# Reworking a Helical Binder Against ParB, Trial by Trial

Target, the chromosome-partitioning protein ParB from Bacillota (possibly a single domain of it): MAGKENESNRLFENEKVIEIEIERLRSFKDHPFKVTDDKEMHLLKDSIKQYGVLNPLIVRPVPDGVYEIISGHRRKYAAQRLGYRKVPVIIRVMNDEEAIIKMVDSVRP
Binder, the 92-residue starting design: SEEEIEREIDRIIEKFAKILIEIDRKARKLGITEEELFEMMLSEANDLAVGDPDIREILDRAGGNPNEAFLLIRRVLRRKLREFLEEYRRRQ

Predicted structure:
Amino acid sequence: MAGKENESNRLFENEKVIEIEIERLRSFKDHPFKVTDDKEMHLLKDSIKQYGVLNPLIVRPVPDGVYEIISGHRRKYAAQRLGYRKVPVIIRVMNDEEAIIKMVDSVRP
Amino acid sequence: SEEEIEREIDRIIEKFAKILIEIDRKARKLGITEEELFEMMLSEANDLAVGDPDIREILDRAGGNPNEAFLLIRRVLRRKLREFLEEYRRRQ
Repeated sequence: MAGKENESNRLFENEKVIEIEIERLRSFKDHPFKVTDDKEMHLLKDSIKQYGVLNPLIVRPVPDGVYEIISGHRRKYAAQRLGYRKVPVIIRVMNDEEAIIKMVDSVRP
Repeated sequence: SEEEIEREIDRIIEKFAKILIEIDRKARKLGITEEELFEMMLSEANDLAVGDPDIREILDRAGGNPNEAFLLIRRVLRRKLREFLEEYRRRQ
């Protein structure tokens, strides 16, 4: 029984973690990691099944209420295959420090 | 222990060094910042770590509090990954 703490809005290294529906996550174009059912993916699935997603995905908002995955493509795939509906994420503004993070406004709190 | 975690993280980085270097080269063509690239690499390296059987044994020994063990693993990984990339670039 794992993952219950991952569903709450907890801080992760001083960043807010929220749960977002997997279907609202879009892959980063040409990300360098392969997303296949290889041995490493099976090991990741076993880890997530046992502990939940301990490492929140890093995402950034894009138009139309969608989030682009900056990191965590394998975690999204593994969680989706395990039947998760939502995954923990951190919304990041990388290098821009603007208030872009608040642009998850397409989803009401 | 932190010493055990440091040893296992060194092994993970060494095991996947070529993949991490390839990611660094390919991602530089993606028009993302160096901070975004590093965070991408850290996150992917963390996936490799939490799936690793020896790291999972450490998480199992943490009992009902795997979040604290994971956060320590992540902190060590962040530091050692940064050192690895700096060392690699210095050799180039």

Everything here, structures and binding outcomes alike, is computed; nothing has been measured in a laboratory.

ParB helps bacteria pass their chromosomes to daughter cells. The site on it combines three surfaces. One is a helix running from Glu40 to Tyr51, with Arg74 and Arg75 nearby. The second is a greasy loop around Phe28, Pro32 and Phe33. The third is an edge formed by Ile70, Arg92, Met94 and Ala99.

The starting binder lays helices across all three. Its Asp47 pairs with the target's Arg75, its Glu39 with Arg92, and its Arg74 and Arg78 with Glu13. Its Phe70 sits against the target's Phe12, Leu54 and Asn55. Each trial below changes the best design so far.

## Trial 1: aspartate 60 to asparagine, phenylalanine 70 to leucine

With the starting design as the baseline, aspartate 60 to asparagine together with phenylalanine 70 to leucine is predicted to lower affinity for the target. The starting design stays the best so far.

Asp60, on helix 3, hydrogen-bonds to the target's Gln50 and Tyr51. Phe70, on helix 4, fills a pocket lined by Phe12, Leu54 and Asn55. The variant gives no trustworthy placement, so its new contacts are unknown. Losing a charge and an aromatic ring may both matter, but the trial cannot separate them.

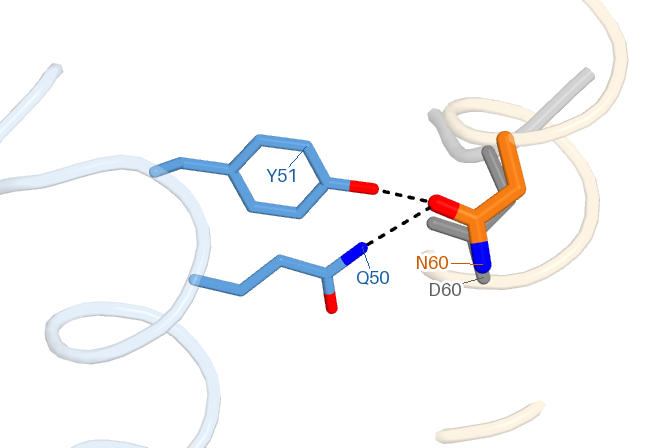
Aspartate 60 to asparagine, with the old side chain in gray, the new one in orange and the target's Gln50 and Tyr51 in blue. These views use one predicted model apiece and draw its polar contacts as dashes; a bond that most other predictions lack is treated as absent in the text.

## Trial 2: aspartate 47 to isoleucine, arginine 56 to tyrosine

Aspartate 47 to isoleucine with arginine 56 to tyrosine on the target: a probable impairment, and a large one by prediction. Neither mutation is kept.

Asp47 forms a salt bridge with the target's Arg75. Arg56 lies along the target's Asp46 and Ser47 and hydrogen-bonds to Gln50. Again the model finds no dependable pose. Both mutations remove a charge that faces an opposite charge on the target, which probably hurts, though their shares are unknown.

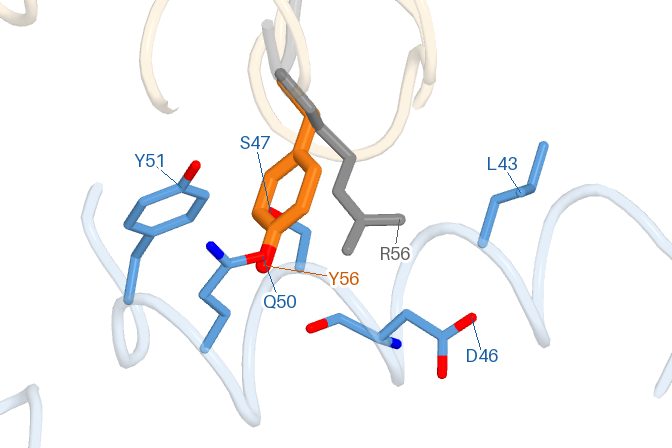
Arginine 56 to tyrosine, laid onto the earlier design's pose, near the target's Leu43, Asp46, Ser47, Gln50 and Tyr51.

## Trial 3: leucine 30 to methionine, glutamate 35 to threonine, asparagine 67 to glutamine

Mutations: leucine 30 to methionine, glutamate 35 to threonine, asparagine 67 to glutamine. Predicted affinity: up. All three carry forward.

Leu30, at the end of helix 1, only grazes the target's Phe28; Met30 rests on Phe28, His31 and Pro32. Residue 35 has no steady contact before or after, and residue 67 stays marginal. The binder also shifts: Glu44 gains a salt bridge with the target's Arg74, while Met40 and Asn46 lose contacts. Methionine's long, greasy side chain plausibly suits the loop, but the gain belongs to the trio.

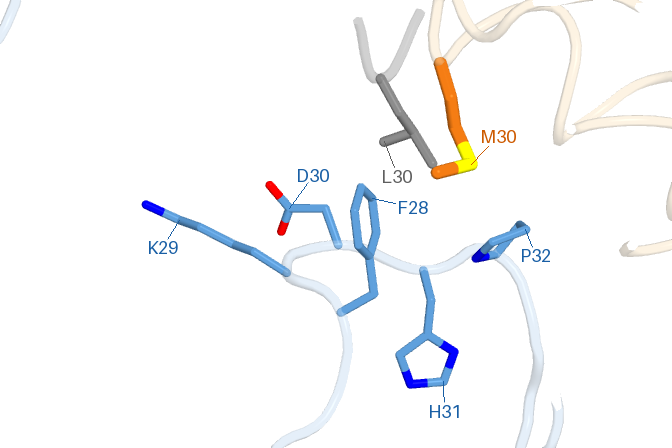
Leucine 30 to methionine beside the target's Phe28, Lys29, Asp30, His31 and Pro32.

## Trial 4: arginine 56 to aspartate

Following arginine 56 to aspartate, this binder is predicted to bind the target much more weakly. Arg56 stays.

This trial tests position 56 alone. The arginine's contacts with the target's Asp46, Ser47 and Gln50 have no confident replacement in the model. The likely reason is charge: an acid now stands where a base faced the target's acidic Asp46.

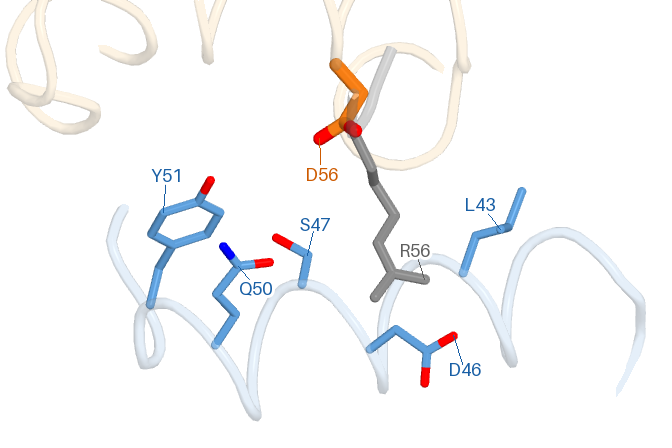
Arginine 56 to aspartate near the target's Leu43, Asp46, Ser47, Gln50 and Tyr51.

## Trial 5: methionine 30 to tyrosine

With the best design so far as the baseline, methionine 30 to tyrosine is predicted to lower affinity for the target. Met30 stays.

Met30 lies on the target's Phe28, His31 and Pro32. Tyr30 leaves them for Ile101 as the binder shifts, and Phe16 loses its contact with the target's Glu40. The bulkier, more rigid ring probably fits this loop less well than methionine.

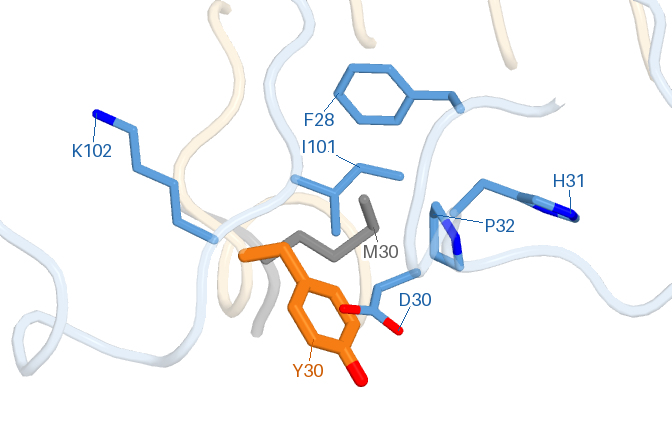
Methionine 30 to tyrosine, with the target's Phe28, Asp30, His31, Pro32, Ile101 and Lys102.

## Trial 6: glycine 51 to tryptophan

Glycine 51 to tryptophan on the target: a probable impairment, predicted to be large. Gly51 stays.

Gly51, on helix 2, passes close to the target's Leu43, Leu44 and Ser47 without pressing on them. With tryptophan the model offers no reliable pose. The largest side chain has replaced the smallest in a close-set spot, so crowding is the likely problem.

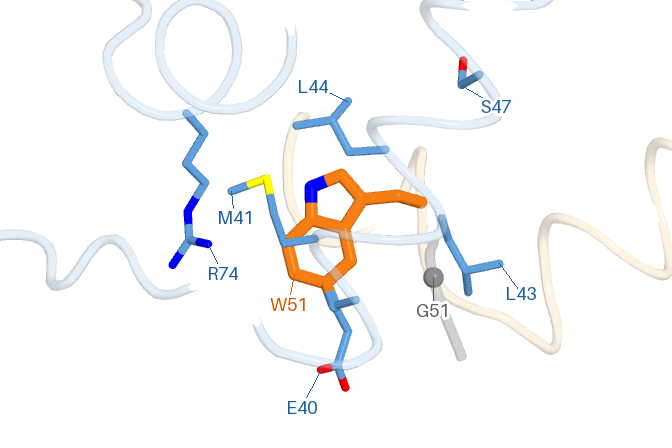
Glycine 51 to tryptophan facing the target's Glu40, Met41, Leu43, Leu44, Ser47 and Arg74.

## Trial 7: glutamate 44 to glutamine

Mutation: glutamate 44 to glutamine. Predicted affinity: flat. The best design so far keeps Glu44.

Glu44, on helix 2, touches the target's Phe33 and forms a salt bridge with Arg74. Gln44 is uncharged, loses the salt bridge and makes only slight contact with Arg74. The binder shifts as well. These losses alone would suggest a weaker design, so the contacts do not explain the level result.

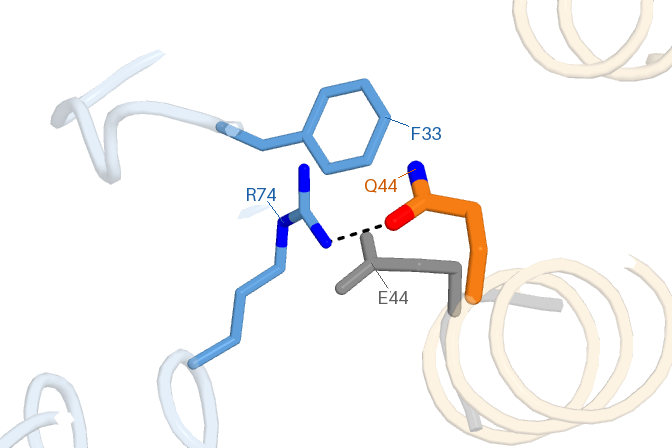
Glutamate 44 to glutamine beside the target's Phe33 and Arg74.

## Trial 8: glutamate 36 to isoleucine

Following glutamate 36 to isoleucine, this binder is predicted to bind the target more strongly. Ile36 carries forward.

Glu36, on helix 2, sits near the target's Asp96, another negative charge. Ile36 instead nestles against Ile70, Met94 and Ala99. Nearby, Gly31 and Thr33 gain hydrogen bonds to the target's Ile101 and Glu98. The probable reason is that a greasy side chain suits this greasy patch, where an acid does not.

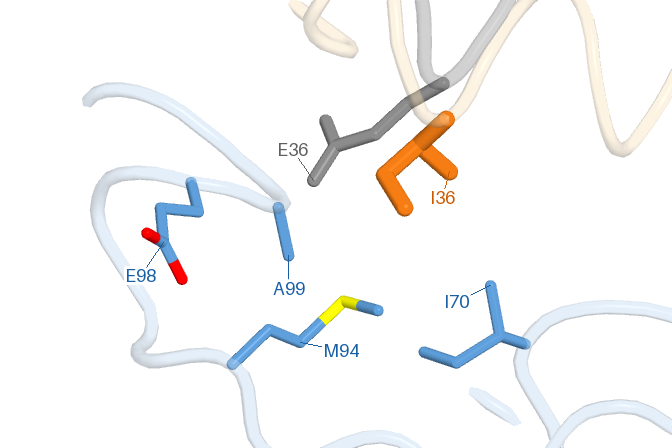
Glutamate 36 to isoleucine against the target's Ile70, Met94, Glu98 and Ala99.

## Trial 9: phenylalanine 16 to tyrosine

With the best design so far as the baseline, phenylalanine 16 to tyrosine is predicted to keep affinity for the target level. Phe16 stays for now.

On helix 1, both side chains lie against the target's Glu40. Farther away, the binder's Ile32 and Thr33 lose packing on the target's Pro32 and Glu98. Keeping the aromatic ring probably preserves the local fit.

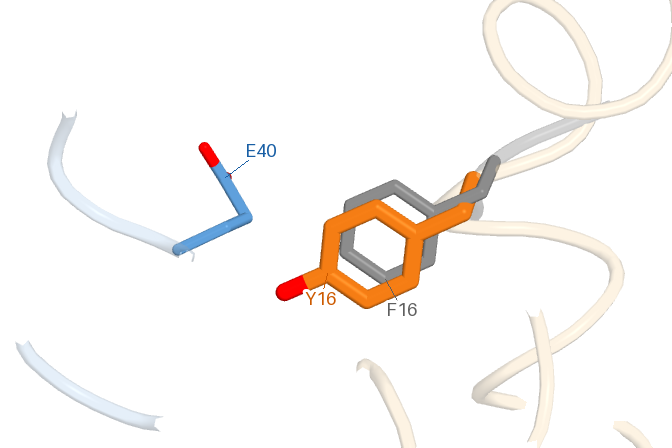
Phenylalanine 16 to tyrosine beside the target's Glu40.

## Trial 10: isoleucine 19 to tyrosine, threonine 33 to serine

Isoleucine 19 to tyrosine with threonine 33 to serine on the target: a probable wash, by prediction. Neither is kept.

Tyr19 comes near the target's Phe33, Lys34 and Arg74, where Ile19 had no steady contact. Ser33 loses Thr33's contacts with Glu98, Ala99 and Ile101. One change may offset the other, but the pair leaves that open.

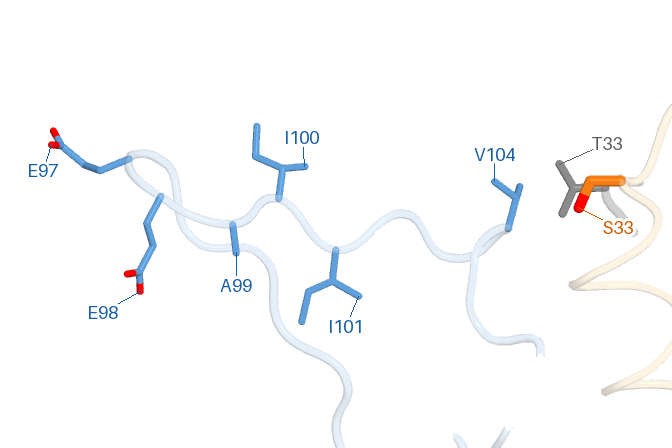
Threonine 33 to serine near the target's Glu97, Glu98, Ala99, Ile100, Ile101 and Val104.

## Trial 11: alanine 27 to leucine, methionine 30 to arginine, glutamate 44 to aspartate

Mutations: alanine 27 to leucine, methionine 30 to arginine, glutamate 44 to aspartate. Predicted affinity: sharply down. None is kept.

The binder shifts. Residues 27 and 30 both leave the target's Pro32 for Ile101. Asp44 loses Phe33 and the salt bridge with Arg74, and ends up near Asp105. Two like charges there are probably unfavorable, but three mutations share this loss.

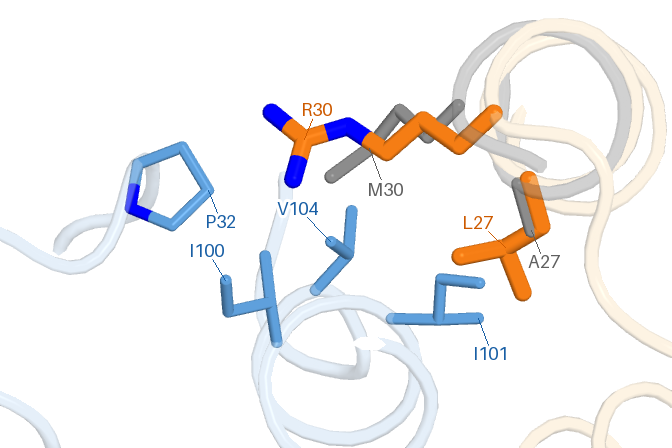
Methionine 30 to arginine and alanine 27 to leucine, with the old binder laid onto the new pose, near the target's Pro32, Ile100, Ile101 and Val104.

## Trial 12: serine 43 to glycine, glycine 51 to isoleucine

Following serine 43 to glycine and glycine 51 to isoleucine, this binder is predicted to bind the target as strongly as before. Neither is kept.

Gly43 loses the serine's hydrogen bond to the target's Arg75. Ile51 gains packing on Glu40, Leu43 and Leu44. Elsewhere, Val50 loses a backbone hydrogen bond to Ser47. Gains and losses plausibly cancel.

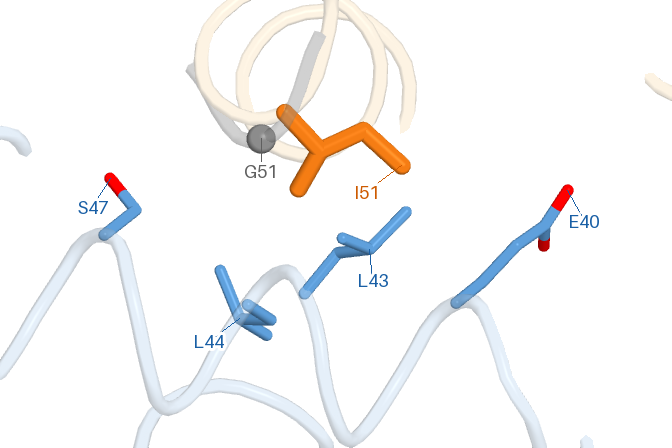
Glycine 51 to isoleucine against the target's Glu40, Leu43, Leu44 and Ser47.

## Trial 13: methionine 30 to tyrosine, aspartate 60 to serine

With the best design so far as the baseline, methionine 30 to tyrosine plus aspartate 60 to serine is predicted to lower affinity for the target by a large margin. Both are dropped.

Tyr30 leaves the target's Asp30 and Pro32 for Met103. Ser60 keeps only a backbone hydrogen bond to Tyr51, losing the side-chain link to Gln50. The shorter, uncharged serine probably reaches less well, but the two effects are not separated.

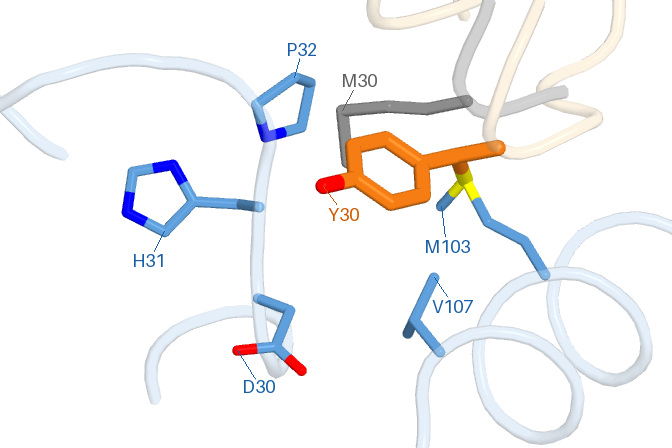
Methionine 30 to tyrosine with the target's Asp30, His31, Pro32, Met103 and Val107.

## Trial 14: serine 43 to glycine, glutamate 44 to aspartate, glycine 51 to isoleucine

Serine 43 to glycine, glutamate 44 to aspartate and glycine 51 to isoleucine on the target: a probable impairment, predicted to be large. None is kept.

No pose is dependable here. Yet trial 12 made the other two mutations on the same design and came out level, so the drop follows the addition of Asp44. Glutamine, as long as glutamate, was tolerated at 44; the shorter aspartate probably falls short.

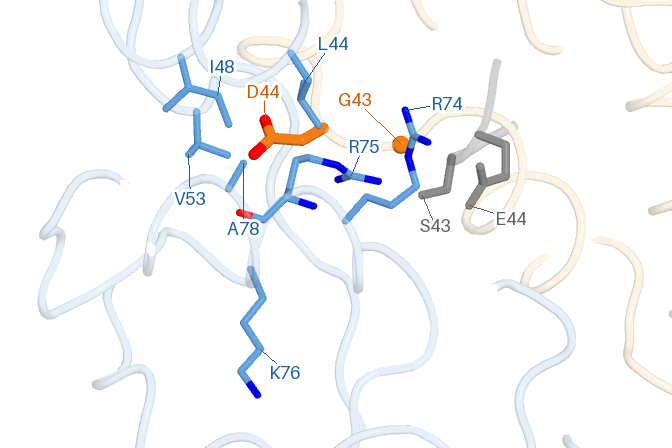
Glutamate 44 to aspartate and serine 43 to glycine, laid onto the earlier design's pose, near the target's Leu44, Ile48, Val53, Arg74, Arg75, Lys76 and Ala78.

## Trial 15: phenylalanine 16 to tyrosine, alanine 27 to leucine

Mutations: phenylalanine 16 to tyrosine, alanine 27 to leucine. Predicted affinity: up. Both carry forward.

Tyr16 still lies on the target's Glu40. Leu27 touches Pro32 and also Phe33, which Ala27 did not reach. Tyr16 alone was level in trial 9 on the same design, so the gain appears with Leu27, probably because its larger greasy side chain covers more of the loop.

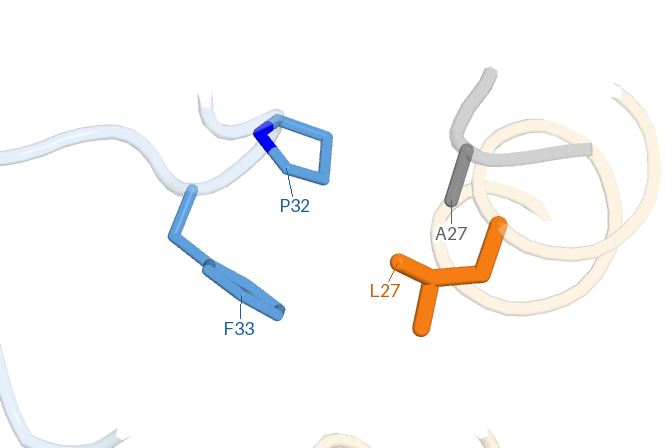
Alanine 27 to leucine against the target's Pro32 and Phe33.

## Trial 16: isoleucine 19 to tyrosine, serine 43 to glycine

Following isoleucine 19 to tyrosine and serine 43 to glycine, this binder is predicted to bind the target more strongly. Both carry forward.

Tyr19 makes only a light touch on the target's Phe33, and Gly43 gives up a hydrogen bond to Arg75. The clearer gains lie elsewhere: Met30 meets Asp30, Ile32 meets Phe28, and Gly31 regains its backbone bond to Ile101. The local contacts do not explain the improvement, and neither mutation can claim it alone.

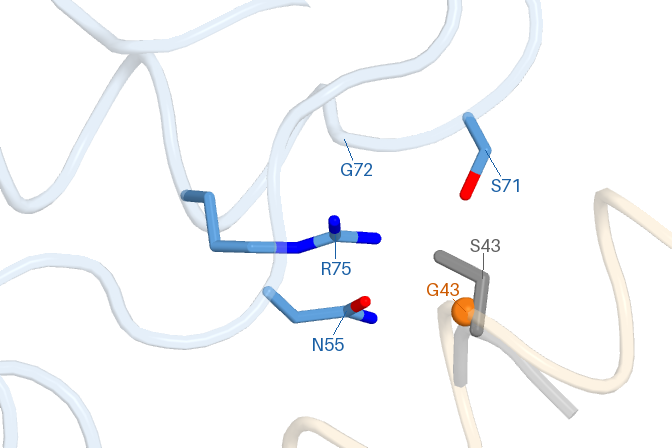
Serine 43 to glycine near the target's Asn55, Ser71, Gly72 and Arg75.

## Trial 17: threonine 35 to glutamate, glycine 51 to isoleucine

With the best design so far as the baseline, threonine 35 to glutamate plus glycine 51 to isoleucine is predicted to keep affinity for the target level. Neither is kept.

Glu35 reaches the target's Met94, and Ile51 packs on Glu40, Leu43 and Leu44. Meanwhile Tyr16 loses its contacts with Glu40, and Gly31 its bond to Ile101. The new contacts probably just replace the old.

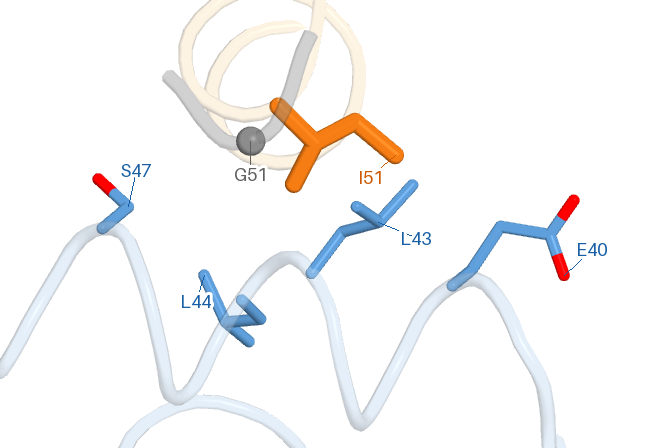
Glycine 51 to isoleucine against the target's Glu40, Leu43, Leu44 and Ser47, in the trial that also changes threonine 35.

## Trial 18: glycine 51 to asparagine, leucine 59 to serine

Glycine 51 to asparagine with leucine 59 to serine on the target: a probable impairment, predicted to be large. Neither is kept.

Asn51 packs on the target's Leu43. Ser59 loses Leu59's contact with Tyr51, and Met30, Gly31 and Thr33 lose contacts too. A small polar side chain probably cannot replace leucine against that ring, though Asn51 may share the blame.

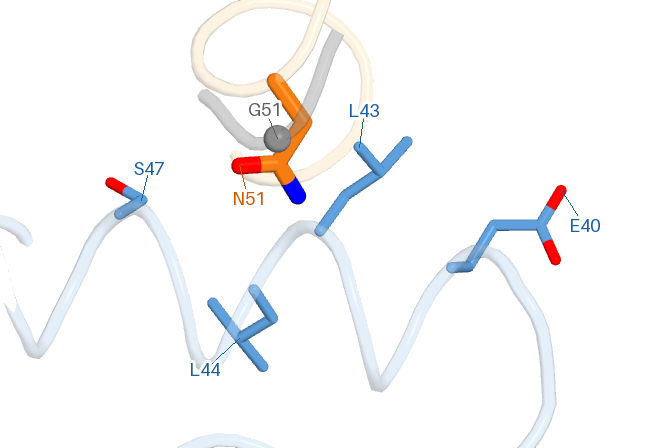
Glycine 51 to asparagine beside the target's Glu40, Leu43, Leu44 and Ser47.

## The best design overall

The best design is the one from trial 16, predicted to bind far more strongly than the start. It carries Tyr16, Tyr19, Leu27, Met30, Thr35, Ile36, Gly43 and Gln67.

Final binder: SEEEIEREIDRIIEKYAKYLIEIDRKLRKMGITETILFEMMLGEANDLAVGDPDIREILDRAGGNPQEAFLLIRRVLRRKLREFLEEYRRRQ

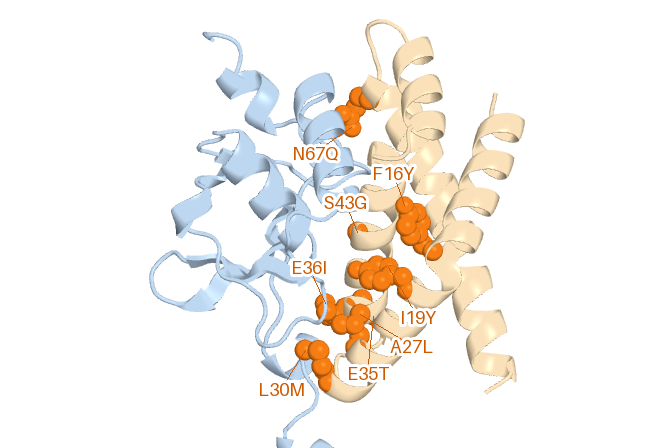
The whole final complex, with the target in pale blue, the binder in pale orange and the side chains that differ from the start as orange spheres.

## What this target wants from a binder

The predictions favor greasy side chains over the target's Phe28–Phe33 loop: leucine at 27 and flexible methionine at 30, where tyrosine did worse alone. They also favor isoleucine at 36, against Ile70, Met94 and Ala99; this is the clearest single gain.

Charge should match the target's. Arg56 suits the surface around Asp46, and aspartate there is strongly disfavored. At 44, facing Arg74, glutamate or glutamine is tolerated, but aspartate is not. Asp47, Leu59, Asp60 and Phe70 also look worth keeping, though each was changed only alongside another residue.

Position 51 should avoid tryptophan. Isoleucine there was level in two pairings, so glycine is not strictly required. Glycine at 43 and tyrosine at 16 are acceptable, with no proven benefit of their own.